# A helical minibinder against a DUF7832 domain-containing protein

The starting design was a 78-residue helical minibinder, modelled against a DUF7832 domain-containing protein from Enterobacterales.

Target sequence: MSYDKAKYHFESVQKEGLDMIQAYVHSGFYLGWLIDNDLLDEEFADDCDEDIALFKRREITAPRLFQRLDGVLSEQDISEQGNAFTQSYFDFDTGSYLEDYQTYLVKDLPGVFHVKDSWENYHIAAEFISERYRRWLSRQANVISSDV

Starting binder: QRPSARERARLAALKERLEEVLDRLFRKQRERGPSFSLELFRLQYRFEHKADEHPGDPAEQERFIREAIAKLEAFAEQ

Structure prediction before any mutation:
Amino acid sequence: MSYDKAKYHFESVQKEGLDMIQAYVHSGFYLGWLIDNDLLDEEFADDCDEDIALFKRREITAPRLFQRLDGVLSEQDISEQGNAFTQSYFDFDTGSYLEDYQTYLVKDLPGVFHVKDSWENYHIAAEFISERYRRWLSRQANVISSDV
Amino acid sequence: QRPSARERARLAALKERLEEVLDRLFRKQRERGPSFSLELFRLQYRFEHKADEHPGDPAEQERFIREAIAKLEAFAEQ
């Protein structure tokens, strides 16, 4: 099961006359955040260790990493806890990720695909994702306490 | 299951119609606000994601494309 693939966006990016890297930015930022928070599947992370290390050393951006990994954001590549959060927050229909992306990054830009691949923009994304993650963790702790 | 020659022709015509609607919406996007652009993104994502999960049935693909065209045209009228 895939949450997103960059290929779903290739036609849109082409029609907007943008560099194809822009199809990778919105989900690439989310992948980068998962890595920075140790939420990938351990076997997947081990398989991709050299590329992940480049990202962690800030030698490539998260969208460029996502492109190197063939632009597939898959349930199989994410940890159990990461998937629980991702299914809650990242889902483009029921979650809040796209609304936050619009609010904090797109702003006055023409649309989603116009957010540039930059470290400044990644840090903005990581900040709002982390805030959502902290709130989500707090809700999970309350649910677990109630079930006992 | 592989589509027949007639099914391939209908699918190609439907894809051409879909492309024309999308071209119109991307032109409109320049005049509309961010919520228009976000909903267009969601509509295209839903189509692409669903088509990727159900690639083999020509009749189902035809229904998906017709539904996508109808949804995009209805969206364009808002």

The binder's second helix made most of the contacts. Its Phe41 sat among the target's His9, His26, Phe92, Leu98, Val112 and Phe113, while its Tyr45, Glu48, His49 and Asp52 lay along target Tyr8. The first helix faced the target's Glu11, Ser12, Lys15 and Glu16.

All structures and binding outcomes here were computed, and none was measured. Each round was compared with the incumbent, the best design up to that point.

## Round 1: Ser37Met+Phe41Asp+Tyr45Met+His49Phe

For this variant, the predicted strength of binding shrank sharply. No reliable pose emerged, so the new contacts were unknown. Aspartate replaced the ring that had filled a largely hydrophobic target pocket, and the cost of burying a charge there was a plausible cause, although the other replacements may have contributed.

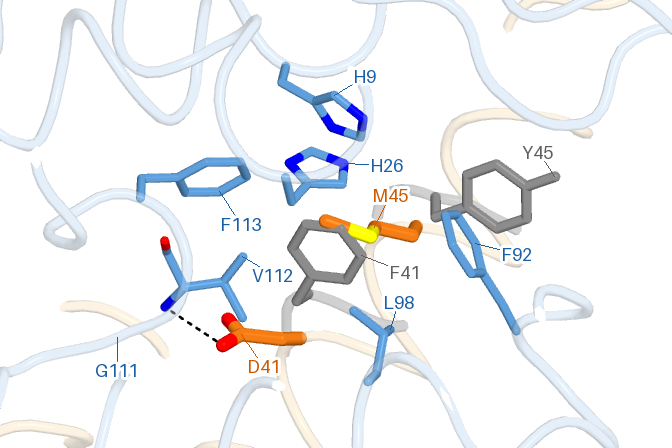
Tyr45Met and Phe41Asp near target His9, His26, Phe92 and Phe113, with old side chains gray, new ones orange and target residues blue. Each close-up shows one of several predicted models, with close polar atoms joined by dashes; the description keeps to bonds found in a majority of the models.

## Round 2: Phe41Tyr+Asp52Pro

With these replacements, the binder's modelled hold loosened greatly. Tyr41 kept the pocket contacts and added hydrogen bonds to target His9 and His26. Pro52, however, gave up the aspartate's salt bridges to target Lys5 and Lys7 and its contacts with Tyr8. That loss, proline's poor fit in helices or the cost of burying a hydroxyl could each have been responsible.

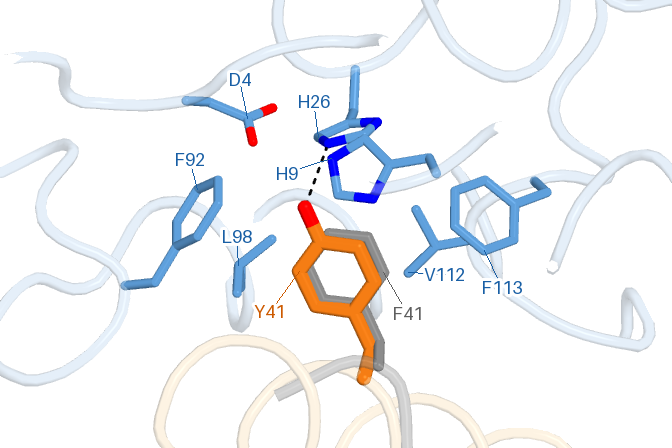
Phe41Tyr among target His9, His26, Phe92, Leu98, Val112 and Phe113.

## Round 3: Phe26Lys+Pro34Leu+Gln44Arg+His49Thr

This combination was predicted to be strongly affinity-reducing. Binder Phe26 had rested on target Ser12, Lys15 and Glu16, whereas lysine only grazed the latter two. Thr49 lost the hydrogen bond to the target's Ser2 backbone, and Leu34 shifted from target Gln102 to Asp108 and Pro110. A new salt bridge from Arg44 to target Glu11 apparently did not compensate.

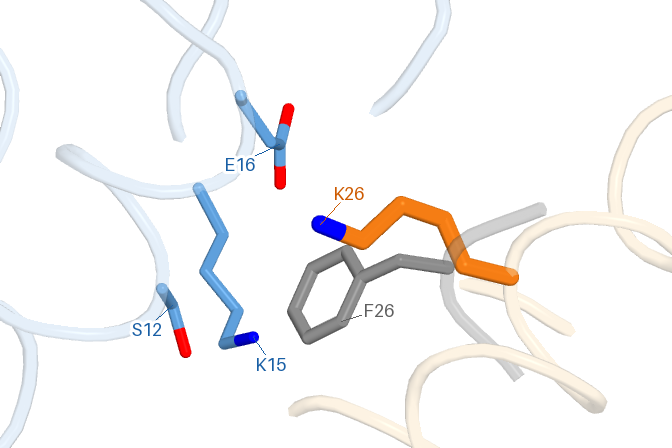
Phe26Lys beside target Ser12, Lys15 and Glu16.

## Round 4: Glu19Pro+Phe26Met+Ser37Tyr+Phe41Met

This set was a heavy loser for predicted binding, and the complex could not be placed with confidence. The binder had acquired a proline within its first helix, a bulky ring where serine had bonded to the target's Pro110 backbone, and a flexible chain in place of the pocket phenylalanine. Any of these might have unseated it.

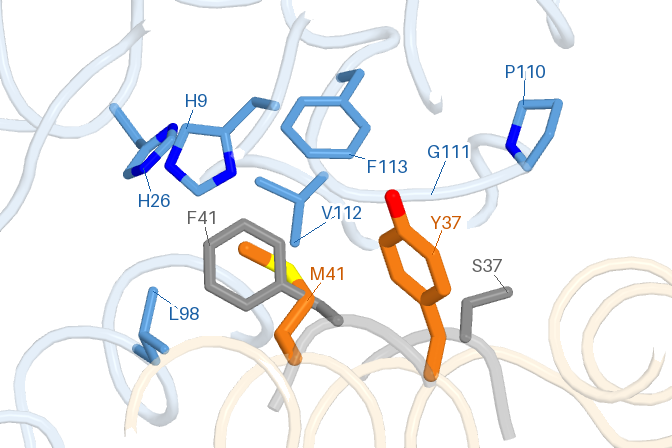
Phe41Met and Ser37Tyr near target His9, His26, Pro110 and Phe113.

## Round 5: Asp23Tyr+Phe26Lys+Gln29Asn+Arg42Ile

For this variant, computed binding strength fell steeply. Tyr23 lost the salt bridge to target Lys15, and the shorter Asn29 no longer bonded to target Glu16. Lys26 traded packing for a hydrogen bond to target Ser12. Ile42 still touched target Leu98 but lacked arginine's links to Glu99 and the Phe92 backbone. The first helix's weakened grip offered one likely explanation.

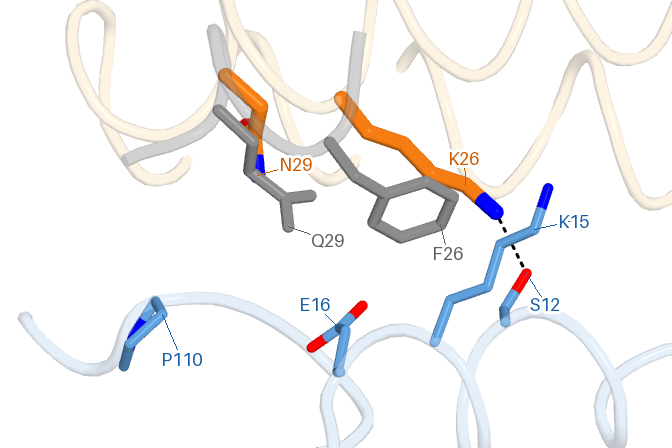
Phe26Lys and Gln29Asn with target Ser12, Lys15, Glu16 and Pro110.

## Round 6: Phe26Arg+Gln29Arg+Leu38Thr+Tyr45Glu

With these replacements, the predicted hold slackened markedly. Arg26 brought positive charge near target Lys15, and Glu45 put negative charge beside target Asp4 while abandoning Tyr8. Thr38 exchanged packing on target Leu98 for a hydrogen bond to Gln102. Repulsion and lost packing probably outweighed the salt bridge that Arg29 formed with target Glu16.

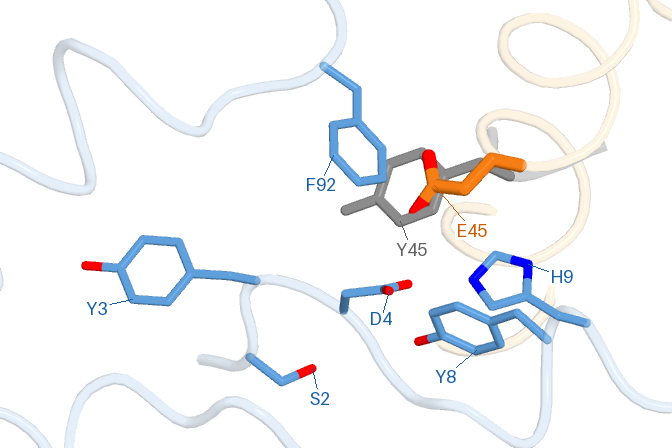
Tyr45Glu near target Asp4, Tyr8, His9 and Phe92.

## Round 7: Glu19Asp+Leu43Glu+Tyr45Phe+Ile69Arg

In the model, this combination was essentially affinity-neutral, and the incumbent stayed. Phe45 kept the packing on target Asp4, Tyr8 and Phe92 without the hydrogen bond to the Tyr3 backbone, suggesting that the ring mattered more than its hydroxyl. Asp19, like glutamate, paired with target Lys15 while lying close to the like-charged Glu11. Binder positions 43 and 69 made no lasting target contact before or after.

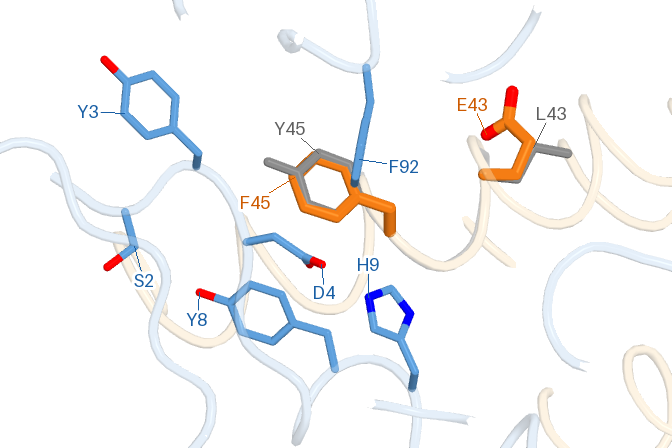
Tyr45Phe and Leu43Glu, shown with target Tyr3, Asp4, Tyr8 and Phe92.

## Round 8: Asp23Asn+Phe26Ile+Tyr45Phe+Arg46Ser

This set counted as a draw for predicted binding and was not retained. Asn23 replaced the salt bridge to target Lys15 with a hydrogen bond, Ile26 kept packing on target Lys15 and Glu16, and Phe45 again preserved the ring contacts. Ser46 lost the salt bridge to target Asp93, which therefore seemed dispensable in this setting.

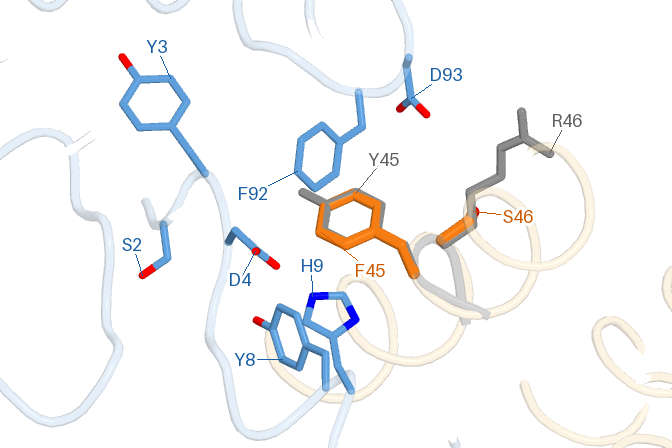
Tyr45Phe and Arg46Ser near target Tyr8, Phe92 and Asp93.

## Round 9: Pro34Arg+His49Ile

For this pair, the expected strength of binding dropped substantially. Arg34 left target Gln102 and merely brushed Pro110. Ile49 still packed on target Tyr8, but its hydrocarbon side chain could not bond to the Ser2 backbone. Binder Ser37 and Tyr45 also lost contacts, hinting that the second helix had settled differently, though neither replacement could be blamed alone.

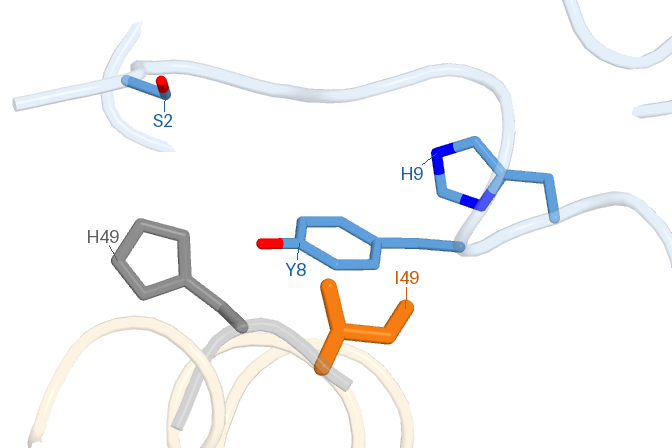
His49Ile beside target Ser2, Tyr8 and His9.

## Round 10: Pro34Gln+Ser37Met+Arg46Lys+Glu48Ile

With these replacements, the modelled hold loosened. Gln34 gained hydrogen bonds to target Gln102 and the backbone of Lys107 and Leu109, while Met37 lost serine's bond to the target's Pro110 backbone. Lys46 and Ile48 maintained contact with target Asp93 and Tyr8, respectively. The contacts did not readily explain the decline; losing proline's rigidity or adding bulk at binder position 37 might have contributed.

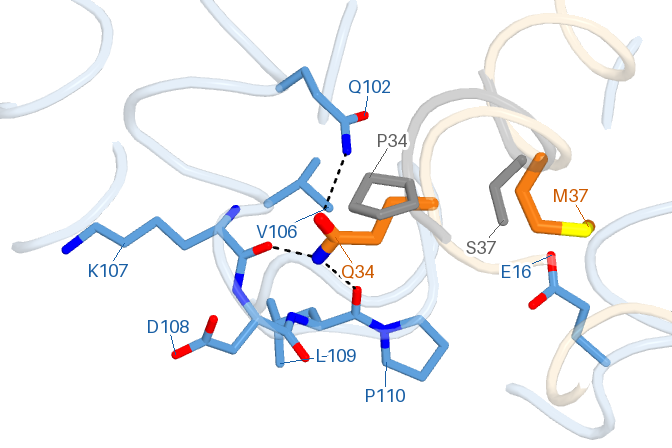
Pro34Gln and Ser37Met near target Gln102, Lys107, Leu109 and Pro110.

## Round 11: Leu22Ile+Glu48His

This pair was computed to be roughly affinity-neutral and was set aside. Ile22 packed on target Lys15 as leucine had. His48 stayed against target Tyr8, added a hydrogen bond to its backbone and removed the negative charge near target Glu11, yet this apparently better match brought no clear benefit.

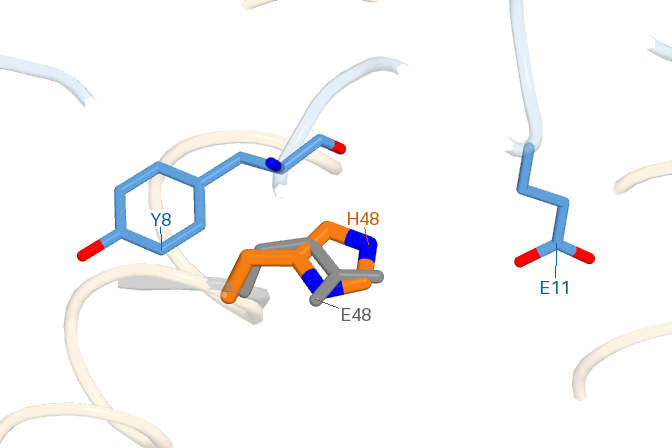
Glu48His beside target Tyr8 and Glu11.

## Round 12: Arg42Lys+His49Lys

This pair was a winner for predicted binding and became the incumbent. Lys49 preserved both the hydrogen bond to the target's Ser2 backbone and the packing on Tyr8. Lys42 remained on target Leu98, without arginine's bond to the Phe92 backbone; its salt bridge to Glu99 was absent here but appeared in later models.

Elsewhere, binder Pro34 gained a backbone hydrogen bond to target Gln102, and binder Tyr45 and Asp52 packed on target His9 and Lys7, respectively. The gain may thus have reflected better seating of the whole helix.

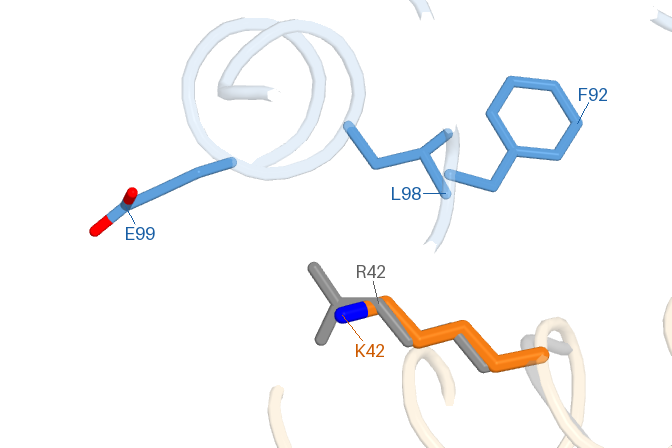
Arg42Lys near target Phe92, Leu98 and Glu99.

## Round 13: Phe26Ile+Glu48His

For this variant, the predicted strength of binding persisted at about the same level, leaving the incumbent in place. Ile26 lost touch with target Ser12 but still covered Lys15 and Glu16, whose long side chains offer nonpolar surface. His48 packed on target Tyr8 and hydrogen-bonded to Glu11, again with no evident net reward.

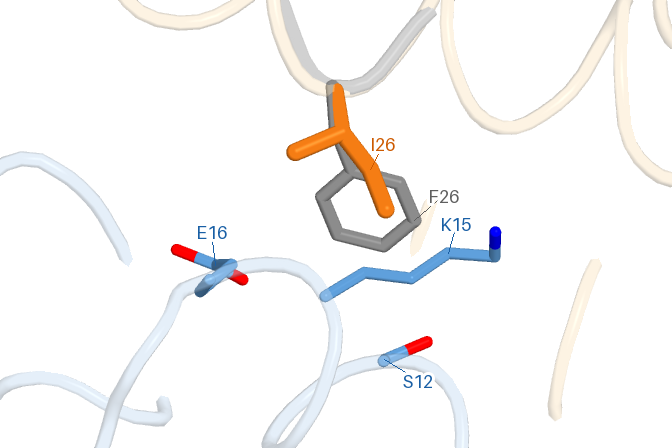
Phe26Ile against target Ser12, Lys15 and Glu16.

## Round 14: Ala5Gly+Glu19Ser+Phe26Ile+Ser37Ala

With these replacements, the computed hold tightened, and all four were carried forward. Glu19 had attracted target Lys15 at the price of lying near Glu11; neutral Ser19 hydrogen-bonded to both. Ile26 packed on target Lys15 and Glu16, while binder Leu22 and Asp23 gained packing on that same target helix.

Ala37 gave up the bond to target Pro110 and only skimmed the surface, and Gly5 lay outside the interface. Relief of repulsion at binder position 19 was a reasonable explanation, but no variant isolated it.

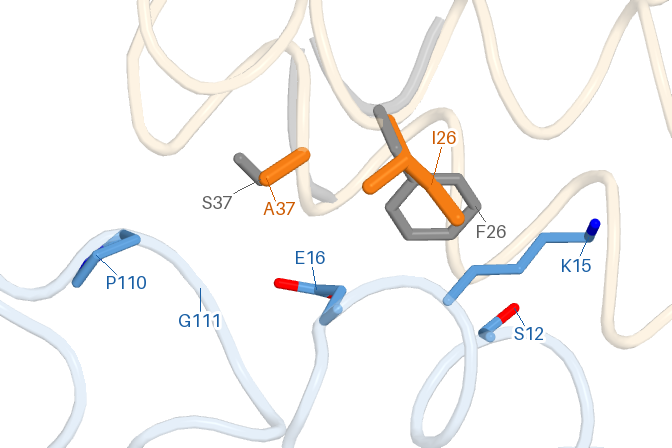
Phe26Ile and Ser37Ala with target Lys15, Glu16, Pro110 and Gly111.

## Round 15: Leu22Ala+Ala37Val+Tyr45Phe+Asp52Glu

This combination was predicted to be affinity-reducing. The small Ala22 no longer packed on target Glu11, and binder Ser19 lost its bond to that residue. Val37 pressed on target Gly111, while binder Pro34 lost its bond to target Gln102. Phe45 kept its packing and Glu52 its salt bridges, so suspicion fell mainly on the size changes at positions 22 and 37.

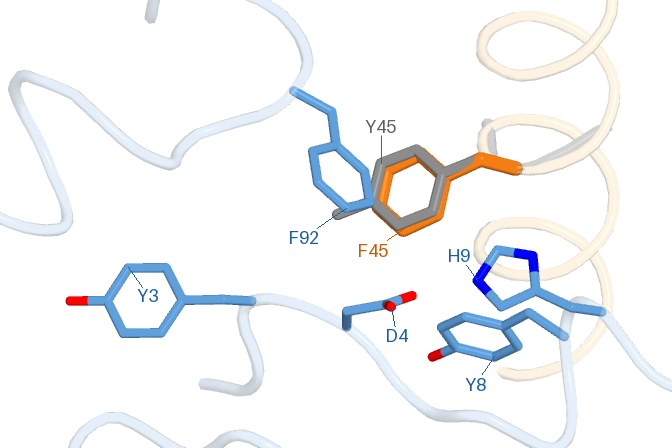
Tyr45Phe among target Tyr3, Asp4, Tyr8, His9 and Phe92.

## Round 16: Asp23Arg+Tyr45Pro+Glu48Pro+Asp52Glu

This set lost heavily in predicted binding and yielded no dependable pose. Proline cannot donate a backbone hydrogen bond, so two of them probably distorted the binder helix where it had lain on target Tyr8. Arg23 also reversed the charge that had paired with target Lys15.

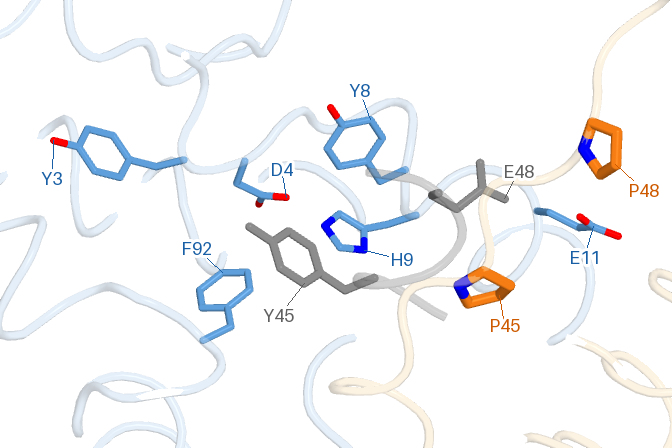
Tyr45Pro and Glu48Pro laid onto the earlier design's pose, near target Tyr8, Glu11 and Phe92.

## Round 17: Leu22Ile+Lys42Arg

For this pair, modelled binding strength held about steady, and the incumbent remained. Ile22 kept contact with target Lys15 but not Glu11. Arg42 regained the bond to the target's Phe92 backbone alongside the contacts with Leu98 and Glu99. That this reversal cost so little suggested, without proving it, that Lys49 had mattered more in round 12.

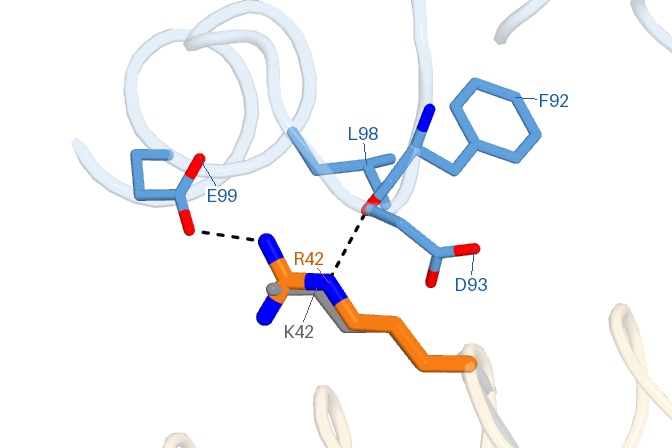
Lys42Arg near target Phe92, Asp93, Leu98 and Glu99.

## Round 18: Leu22Tyr+Tyr45His+Glu48Trp+Lys49Tyr

With these replacements, the expected hold weakened greatly. His45 retained only the contact with target Phe92, Trp48 left target Tyr8 for Glu11, and Tyr49 bonded to the target's Tyr8 backbone instead of Ser2. Tyr22 reached target Ser12. Binder Asp52 lost its salt bridges to target Lys5 and Lys7, suggesting that the bulky new rings had displaced this end of the helix.

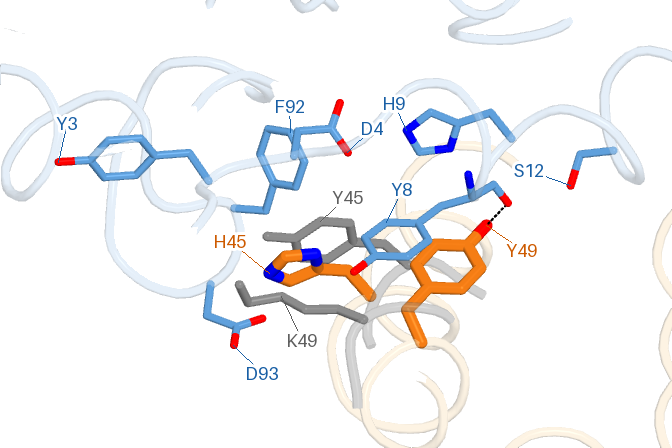
Tyr45His and Lys49Tyr near target Asp4, Tyr8, His9 and Phe92.

## Round 19: Lys42Leu+Asp52Glu

This pair was approximately affinity-neutral in the prediction and was not adopted. Leu42 exchanged contacts with target Leu98 and Glu99 for packing on Phe92, implying that a positive charge was optional there. Glu52 preserved the salt bridges to target Lys5 and Lys7 and the hydrogen bond to Tyr8, so either acidic side chain appeared to serve.

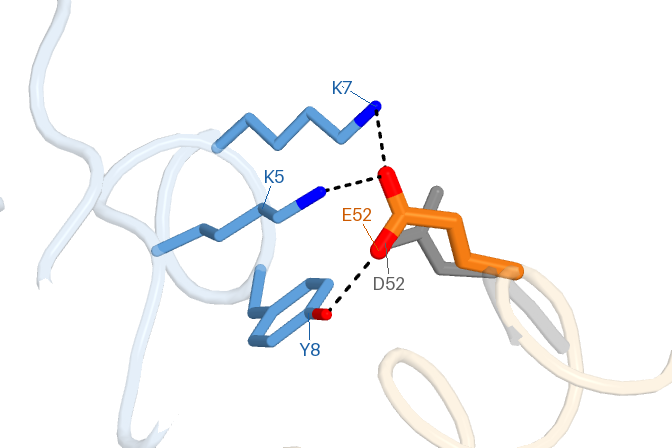
Asp52Glu with target Lys5, Lys7 and Tyr8.

## The final design

The best design was that of round 14, carrying Ala5Gly+Glu19Ser+Phe26Ile+Ser37Ala+Arg42Lys+His49Lys. Its interface was modelled with confidence, and its predicted binding was far better than that of the starting design.

Final binder: QRPSGRERARLAALKERLSEVLDRLIRKQRERGPSFALELFKLQYRFEKKADEHPGDPAEQERFIREAIAKLEAFAEQ

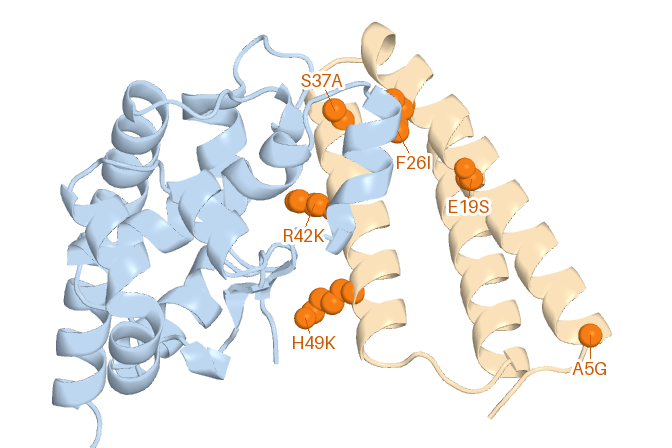
The whole final complex, with the target pale blue, the binder pale orange and side chains that differ from the start as orange spheres.

## What the target wanted from a binder

The predictions favored a second helix anchored by Phe41 in the target's hydrophobic pocket, with tyrosine or phenylalanine at binder position 45 against target Tyr8 and Phe92. They also favored a side chain at 49 that could reach the target's Ser2 backbone, as lysine did, and an acid at 52 facing target Lys5 and Lys7. Pro34, a small residue at 37 and Leu38 accompanied the best results, while binder positions 42, 46 and 48 allowed some variation.

On the first helix, the predictions favored neutral serine at 19 between target Glu11 and Lys15, leucine or isoleucine at 22, aspartate or asparagine at 23, isoleucine or phenylalanine at 26, and Gln29 bonding to target Glu16.

They disfavored designs with new prolines in the contact helices, positive charge at binder position 26, an acid at 41 or 45, or several bulky rings near target Tyr8. Because replacements always came in groups, these preferences remained inferences about each position.